Fitting a nanobody to ribosomal protein bS16

The target, bacterial small ribosomal subunit protein bS16, poses a mixed chemical problem: basic and acidic side chains lie beside hydrophobic ones, and a binder must cover the oily surfaces without stranding charges. Every structure and binding outcome here is a computed prediction, not a measurement.

Target sequence: MVKIRLKRMGKKRKPFYHVVVADARTARDGKIIDKVGTYDPMTTPSTINIDLEKVTTWIKNGAKPTETAKKLIDIAEKAGK

Starting nanobody: QVQLQESGGGLVQPGGSLRLSCAASGDTSFLNVYGWYRQAPGHQRELVAVKIGERGLGYTESVKGRFTISRDNARKMVYLQMNSLKPEDTAVYYCNAVGRRGDDPYADEEDYWGQGTQVTVSS

The two are predicted to dock like this:
Amino acid sequence: MVKIRLKRMGKKRKPFYHVVVADARTARDGKIIDKVGTYDPMTTPSTINIDLEKVTTWIKNGAKPTETAKKLIDIAEKAGK
Amino acid sequence: QVQLQESGGGLVQPGGSLRLSCAASGDTSFLNVYGWYRQAPGHQRELVAVKIGERGLGYTESVKGRFTISRDNARKMVYLQMNSLKPEDTAVYYCNAVGRRGDDPYADEEDYWGQGTQVTVSS
């Protein structure tokens, strides 16, 4: 099953996230299929950048966003990104 | 076993303020994403605010600068402070919590919802 999820990057006290497409069967080896965005929680307000065209295409092709990723995608859609 | 209960809704004049509360009960140790959603009659439920972990915050454009999500871990409470309220903020507001048990970052997330609290902003 292919999922759209957050992958934590950055340092222990400086979180930064990639929004990625990963296959659950192989993702435990650190592989990702595609990167569709970023999320920086350290800015005020937090910075969300999502490639909505990529996300839409992946969802049409059967990728399932996690509940956490859905929230970020929803925010990005309403901001017009 | 997780239960969420909202409170603090009510009738308020335009320009007024309300603070919504969400009390979490049960084993909440695995919850790390909290959200507020709202649903007006005839509309789909929409995300209003989200808090991810200790620092992550997100807001839908229509509430930026007016609403603030916060969390009190000791009391197992999540809050939505709503300022400068407008008639279009009238809706039922739902608390949402999401988490993943164990250390597997690829395991399915569990999500929980409250029953909602009505906010009415009348002119």
């Amino acid at each position: 099953m292919v999922k759209i999820r957050l992958k934590r990057m950055g340092k222990k006290r400086k979180p930064f996230y990639h929004v990625v497409v990963a296959d659950a069967r192989t993702a435990r080896d650190g592989k990702i299929i595609d990167k569709v965005g970023t999320y920086d929680p350290m800015t005020t307000p937090s910075t969300i950048n999502i490639d909505l065209e990529k996300v839409t295409t992946w969802i049409k092709n059967g990728a399932k966003p996690t509940e956490t990723a859905k929230k970020l995608i929803d925010i990005a859609e309403k901001a017009g990104k | 076993q997780v239960q969420l209960q909202e409170s603090g809704g009510g009738l308020v004049q335009p320009g007024g303020s309300l603070r919504l509360s969400c009390a979490a009960s049960g084993d909440t140790s695995f919850l790390n994403v909290y959200g507020w959603y709202r649903q007006a009659p005839g509309h789909q439920r929409e995300l209003v605010a989200v808090k991810i972990g200790e620092r992550g915050l997100g807001y839908t454009e229509s509430v930026k600068g007016r609403f603030t999500i916060s969390r009190d871990n000791a009391r197992k409470m999540v809050y939505l402070q709503m300022n400068s309220l407008k008639p279009e903020d009238t809706a039922v507001y739902y608390c949402n919590a999401v988490g993943r048990r164990g250390d597997d970052p690829y395991a399915d997330e569990e999500d929980y919802w409250g029953q909602g609290t009505q906010v009415t902003v009348s002119s």

Numbering is sequential along each chain, not an antibody scheme. All mutations are in the nanobody, and each mutant is made from and compared with the running best, initially the starting design.

Problem: CDR3 Asp111 sits near the like-charged Glu67 of a target helix. What does D111E do?

Solution: Predicted affinity is higher, and D111E is kept. Glu111 remains near target Glu67, now packing against it, and forms a salt bridge with Lys71. The extra methylene probably supplies the reach.

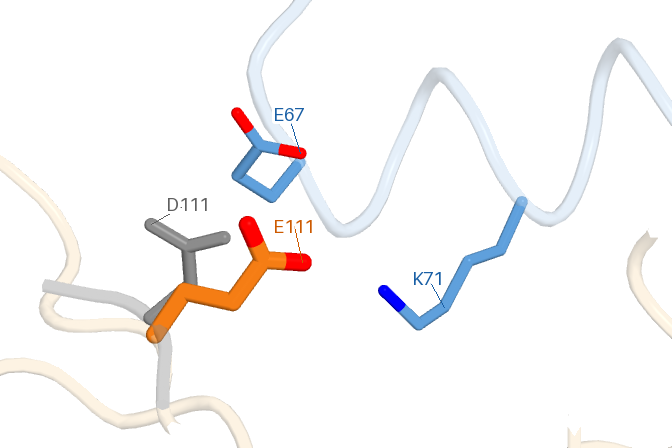
D111E beside target Glu67 and Lys71, with the old side chain gray, the new one orange and target residues blue. The close-ups each come from a single predicted structure, whose polar contacts are dashed; the text counts only contacts that most of the models share.

Problem: CDR2 Val50 rests against target Lys71. How does V50E fare?

Solution: Predicted affinity is much lower, and no reliable pose emerges. The position may need to cover the lysine's hydrocarbon stem, where a carboxylate would be costly to bury.

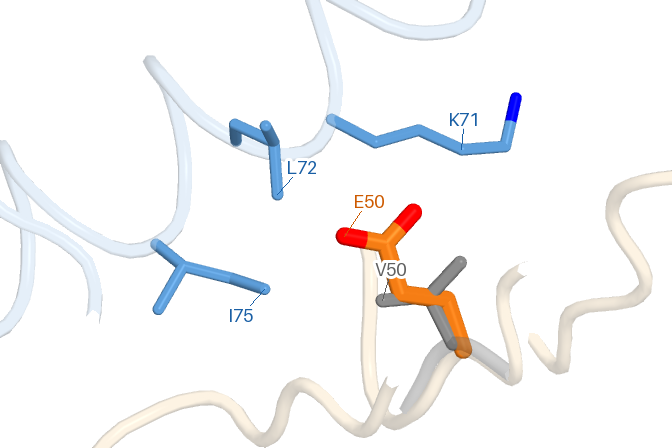
V50E on the earlier pose, with target Lys71, Leu72 and Ile75.

Problem: In CDR3, Tyr106 hydrogen-bonds to target Arg5 and contacts Ala24 and Ala27, while Glu109 hydrogen-bonds to Thr68 and the backbone of Glu67 and Thr68. What follows from Y106E+E109T?

Solution: The mutant has far lower predicted affinity and no dependable placement. Threonine may be too short for Glu109's bonds, but the two mutations cannot be separated.

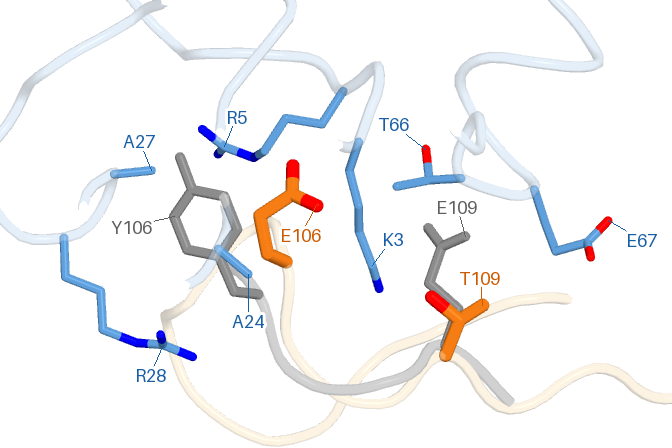
Y106E+E109T on the earlier pose, near target Arg5, Ala24, Ala27 and Glu67.

Problem: CDR3 Pro105 only grazes target Arg5. What is the effect of P105E?

Solution: Predicted affinity is about the same, so proline stays. Glu105 bonds to target Arg5 through its backbone, while binder Tyr106 exchanges its Arg5 bond for one to target Ala27. These changes may cancel.

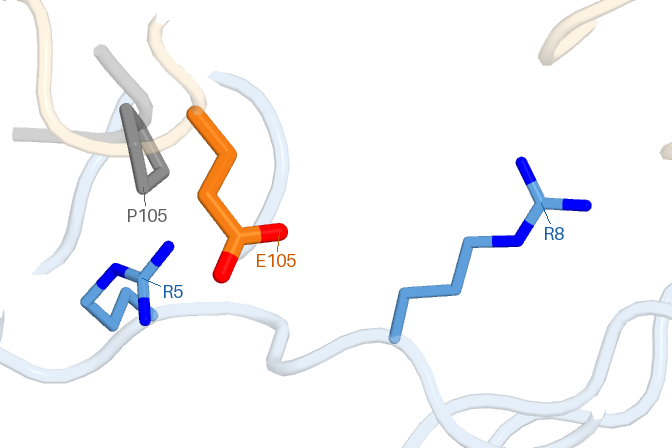
P105E with target Arg5 and Arg8.

Problem: Tyr106 lies against target Arg5, Ala24 and Ala27, whereas CDR3 Glu110 has no lasting contact. What about Y106W+E110D?

Solution: The pair gives higher predicted affinity and is carried forward. Trp106 extends its packing to target Lys3, Ala22 and Asp23, and its backbone bonds to Lys3. Asp110 still has no steady partner. Broader coverage may help, though neither mutation is isolated.

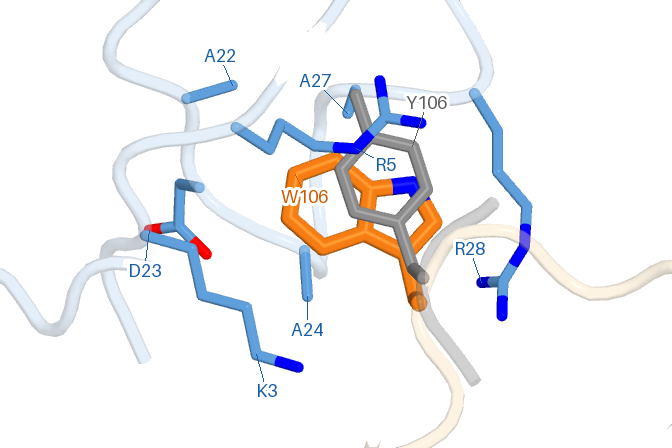
Y106W among target Lys3, Arg5, Ala22, Asp23, Ala24 and Ala27.

Problem: CDR2 Arg55 leans on Met42 in a target loop. What happens with R55L?

Solution: Predicted affinity is much lower. Leu55 still touches target Met42, but binder Leu57 loses its backbone-to-backbone bond with target Ser46, suggesting that CDR2 shifts.

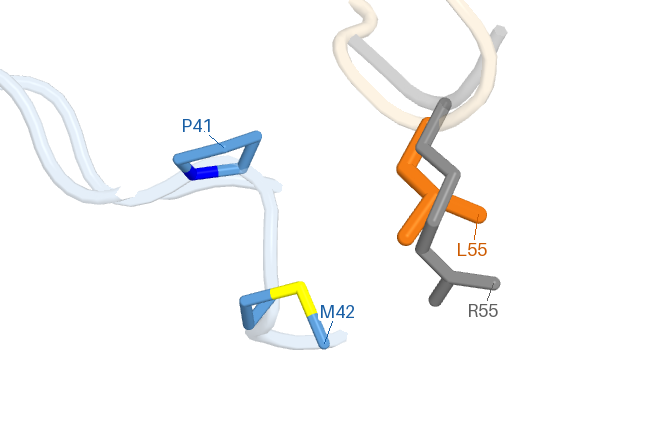
R55L with target Pro41 and Met42.

Problem: Arg55 contacts target Met42, and CDR2 Gly58 just brushes target Ile75. How does R55D+G58R compare?

Solution: Far lower predicted affinity results, with no trustworthy pose. Charge reversal at 55 or a bulky charge at 58 could be responsible.

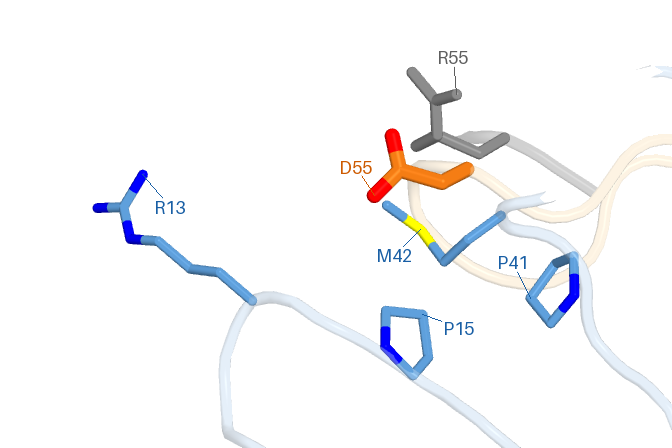
R55D near target Arg13, Pro15, Pro41 and Met42.

Problem: What does R55N do at the same contact with target Met42?

Solution: Predicted affinity is again much lower. Asn55 keeps that contact, while binder Leu57 gains a backbone bond to target Tyr39 and loses its backbone pairing with Ser46. Touching the methionine is apparently not enough.

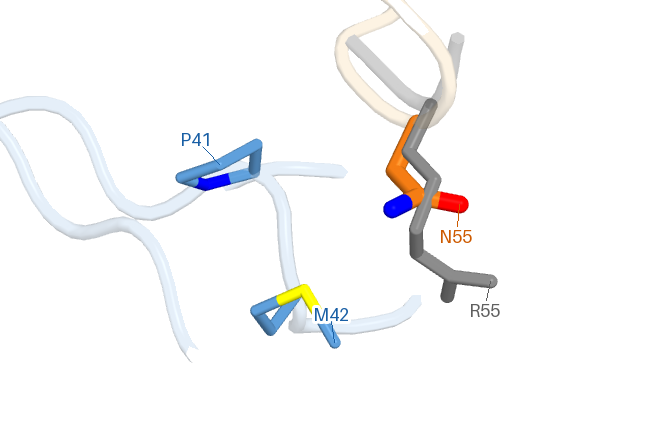
R55N with target Pro41 and Met42.

Problem: Arg55 meets target Met42, and Glu109 bonds to target Glu67 and Thr68. What comes of R55K+E109L?

Solution: Predicted affinity ends up far lower, and the pose is uncertain. Lysine preserves the positive charge, but leucine's side chain cannot hydrogen-bond. Either mutation may contribute.

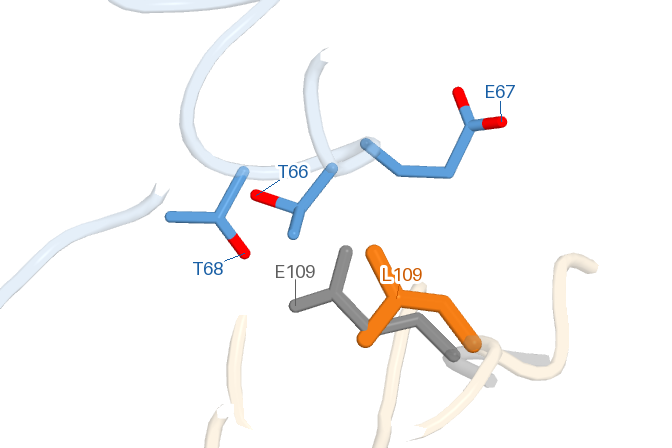
E109L on the earlier pose, with target Thr66, Glu67 and Thr68.

Problem: CDR2 Gly56 lightly touches target Tyr39, Pro41 and Ser46. How does G56S fare?

Solution: It has much lower predicted affinity and no credible pose. The loop may need glycine's small size or backbone freedom.

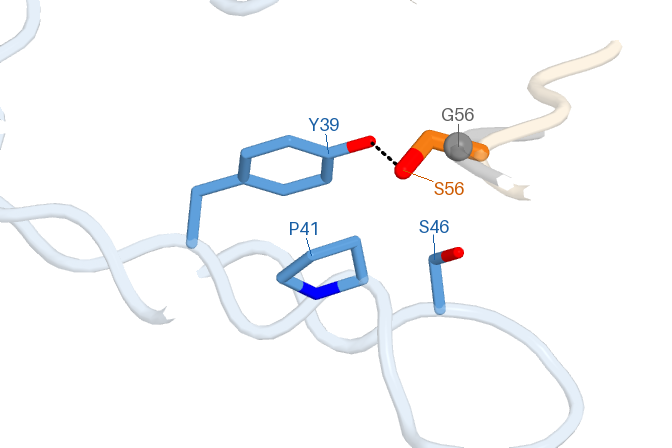
G56S with target Tyr39, Pro41 and Ser46.

Problem: CDR3 Ala107 makes glancing contact with target Lys3. What does A107Y change?

Solution: Predicted affinity is far lower. Tyr107 finds no steady partner, and binder Leu57 loses its backbone pairing with target Ser46. The local contacts do not explain so large an effect.

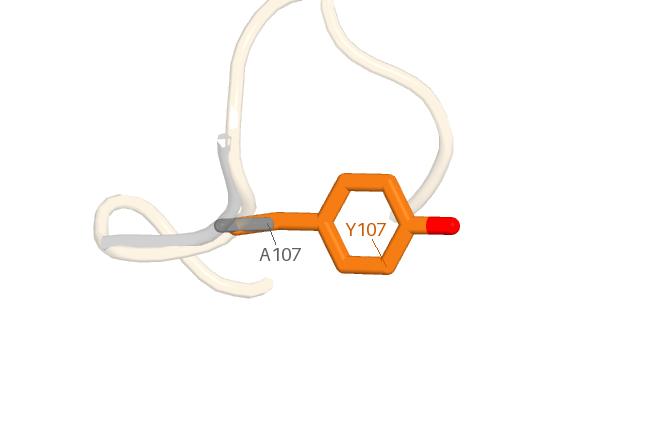
A107Y, with no target residue close enough to draw.

Problem: Gly58 scarcely reaches target Ile75. What follows from G58L?

Solution: Predicted affinity is higher, and G58L joins the running best. Leu58 packs against target Tyr39, Ser46 and Ile48, although binder Ile52 loses contact with target Leu72. Leucine probably fills a largely hydrophobic gap.

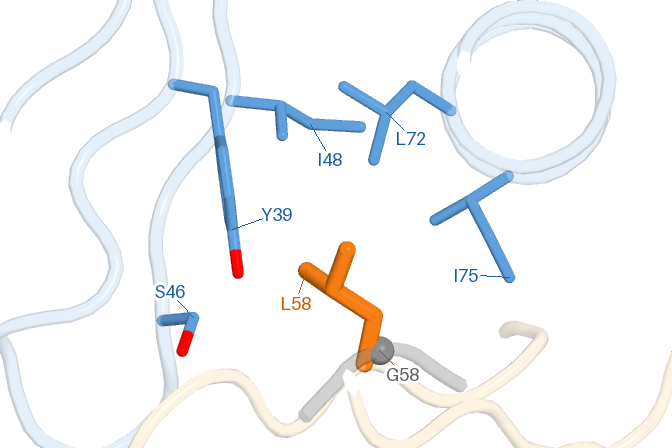
G58L among target Tyr39, Ser46, Ile48, Leu72 and Ile75.

Problem: Trp106 covers target Lys3, Arg5, Ala22, Ala24 and Ala27. What is the result of W106D?

Solution: Predicted affinity barely changes, so tryptophan stays. Asp106 covers less surface but keeps the backbone bond to target Lys3 and forms a salt bridge with Arg5, which may compensate. This points to E109T as the likelier liability in Y106E+E109T.

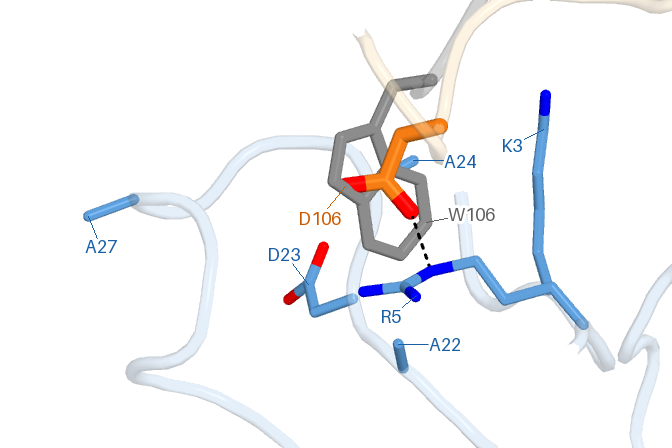
W106D with target Lys3, Arg5, Ala22, Ala24 and Ala27.

Problem: CDR2 Leu57 bonds through its backbone to target Ser46, and Trp106 spans the patch around target Arg5. What does L57A+W106F do?

Solution: This mutant has higher predicted affinity, and both mutations are kept. Ala57 retains a backbone bond to target Ser46, Phe106 covers much the same patch, and binder Val33 and Ile52 gain contact with target Thr68, Ile52 also with Leu72. Smaller side chains may allow closer seating, but neither mutation can be credited alone.

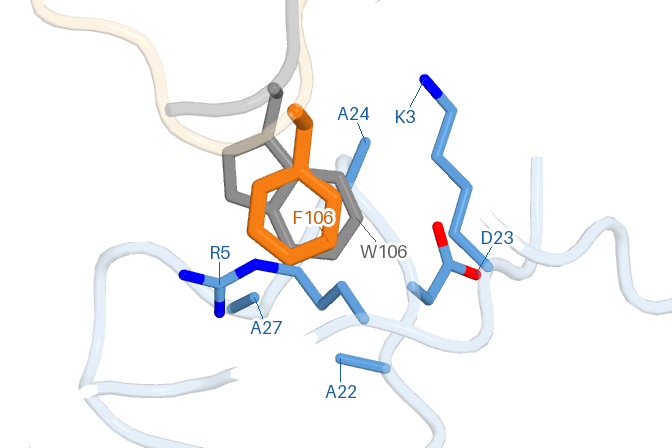
W106F with target Lys3, Arg5, Ala22, Asp23, Ala24 and Ala27.

Problem: Leu58 now contacts target Tyr39, Ser46, Ile48 and Ile75. How does L58I compare?

Solution: Predicted affinity is lower. Ile58 misses target Ser46, and binder Glu61 loses contact with target Ala79. Branching nearer the backbone probably fits this space less well.

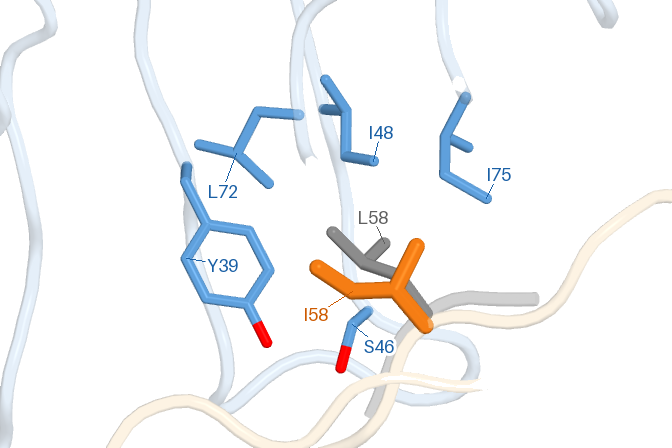
L58I among target Tyr39, Ser46, Ile48, Leu72 and Ile75.

Problem: Phe106 lies across target Arg5, Ala22, Asp23, Ala24 and Ala27. What happens with F106L?

Solution: Predicted affinity is essentially unchanged, and phenylalanine stays. Leu106 packs only against target Ala24 but preserves the backbone bond to Lys3, so broad coverage seems dispensable.

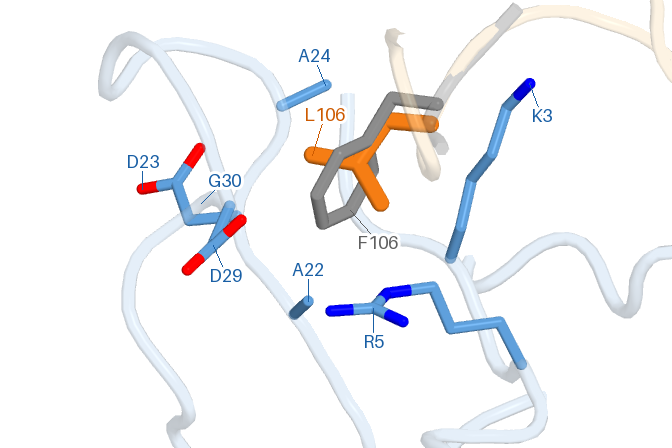
F106L with target Lys3, Arg5, Ala22, Asp23 and Ala24.

The overall best design carries L57A+G58L+Y106F+E110D+D111E. Its modelled interface is confident, and its predicted affinity is much higher than that of the start.

Final nanobody: QVQLQESGGGLVQPGGSLRLSCAASGDTSFLNVYGWYRQAPGHQRELVAVKIGERGALYTESVKGRFTISRDNARKMVYLQMNSLKPEDTAVYYCNAVGRRGDDPFADEDEYWGQGTQVTVSS

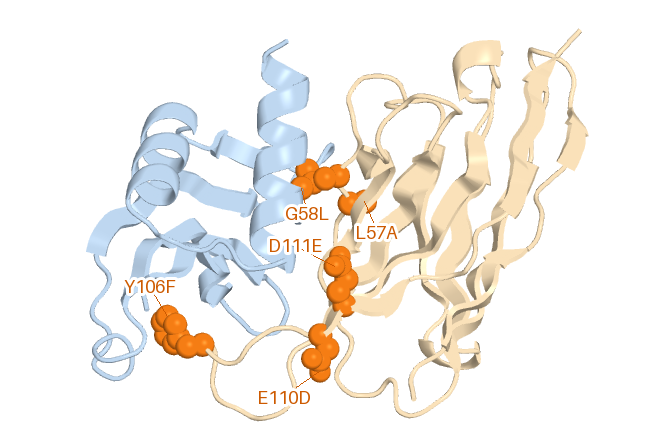
The final complex, target pale blue and binder pale orange, with side chains that differ from the start as orange spheres.

The predictions favor a binder that surrounds target Lys71, with Val33, Leu47 and Val50 packing against it, Tyr37 and Asn96 hydrogen-bonding to it, and Glu111 pairing with its charge. In CDR2 they favor Arg55 at target Met42, glycine at 56, a backbone bond from 57 to target Ser46, and leucine at 58 against target Tyr39, Ile48 and Ile75.

In CDR3, the models support keeping Glu109 at the target's Glu67 and Thr68, although it is never mutated alone. Position 106 accepts aromatic, aliphatic or short acidic side chains, each making the backbone bond to target Lys3. The changes to avoid, on these predictions, are glutamate at 50, replacing Arg55 or Gly56, isoleucine at 58 and tyrosine at 107.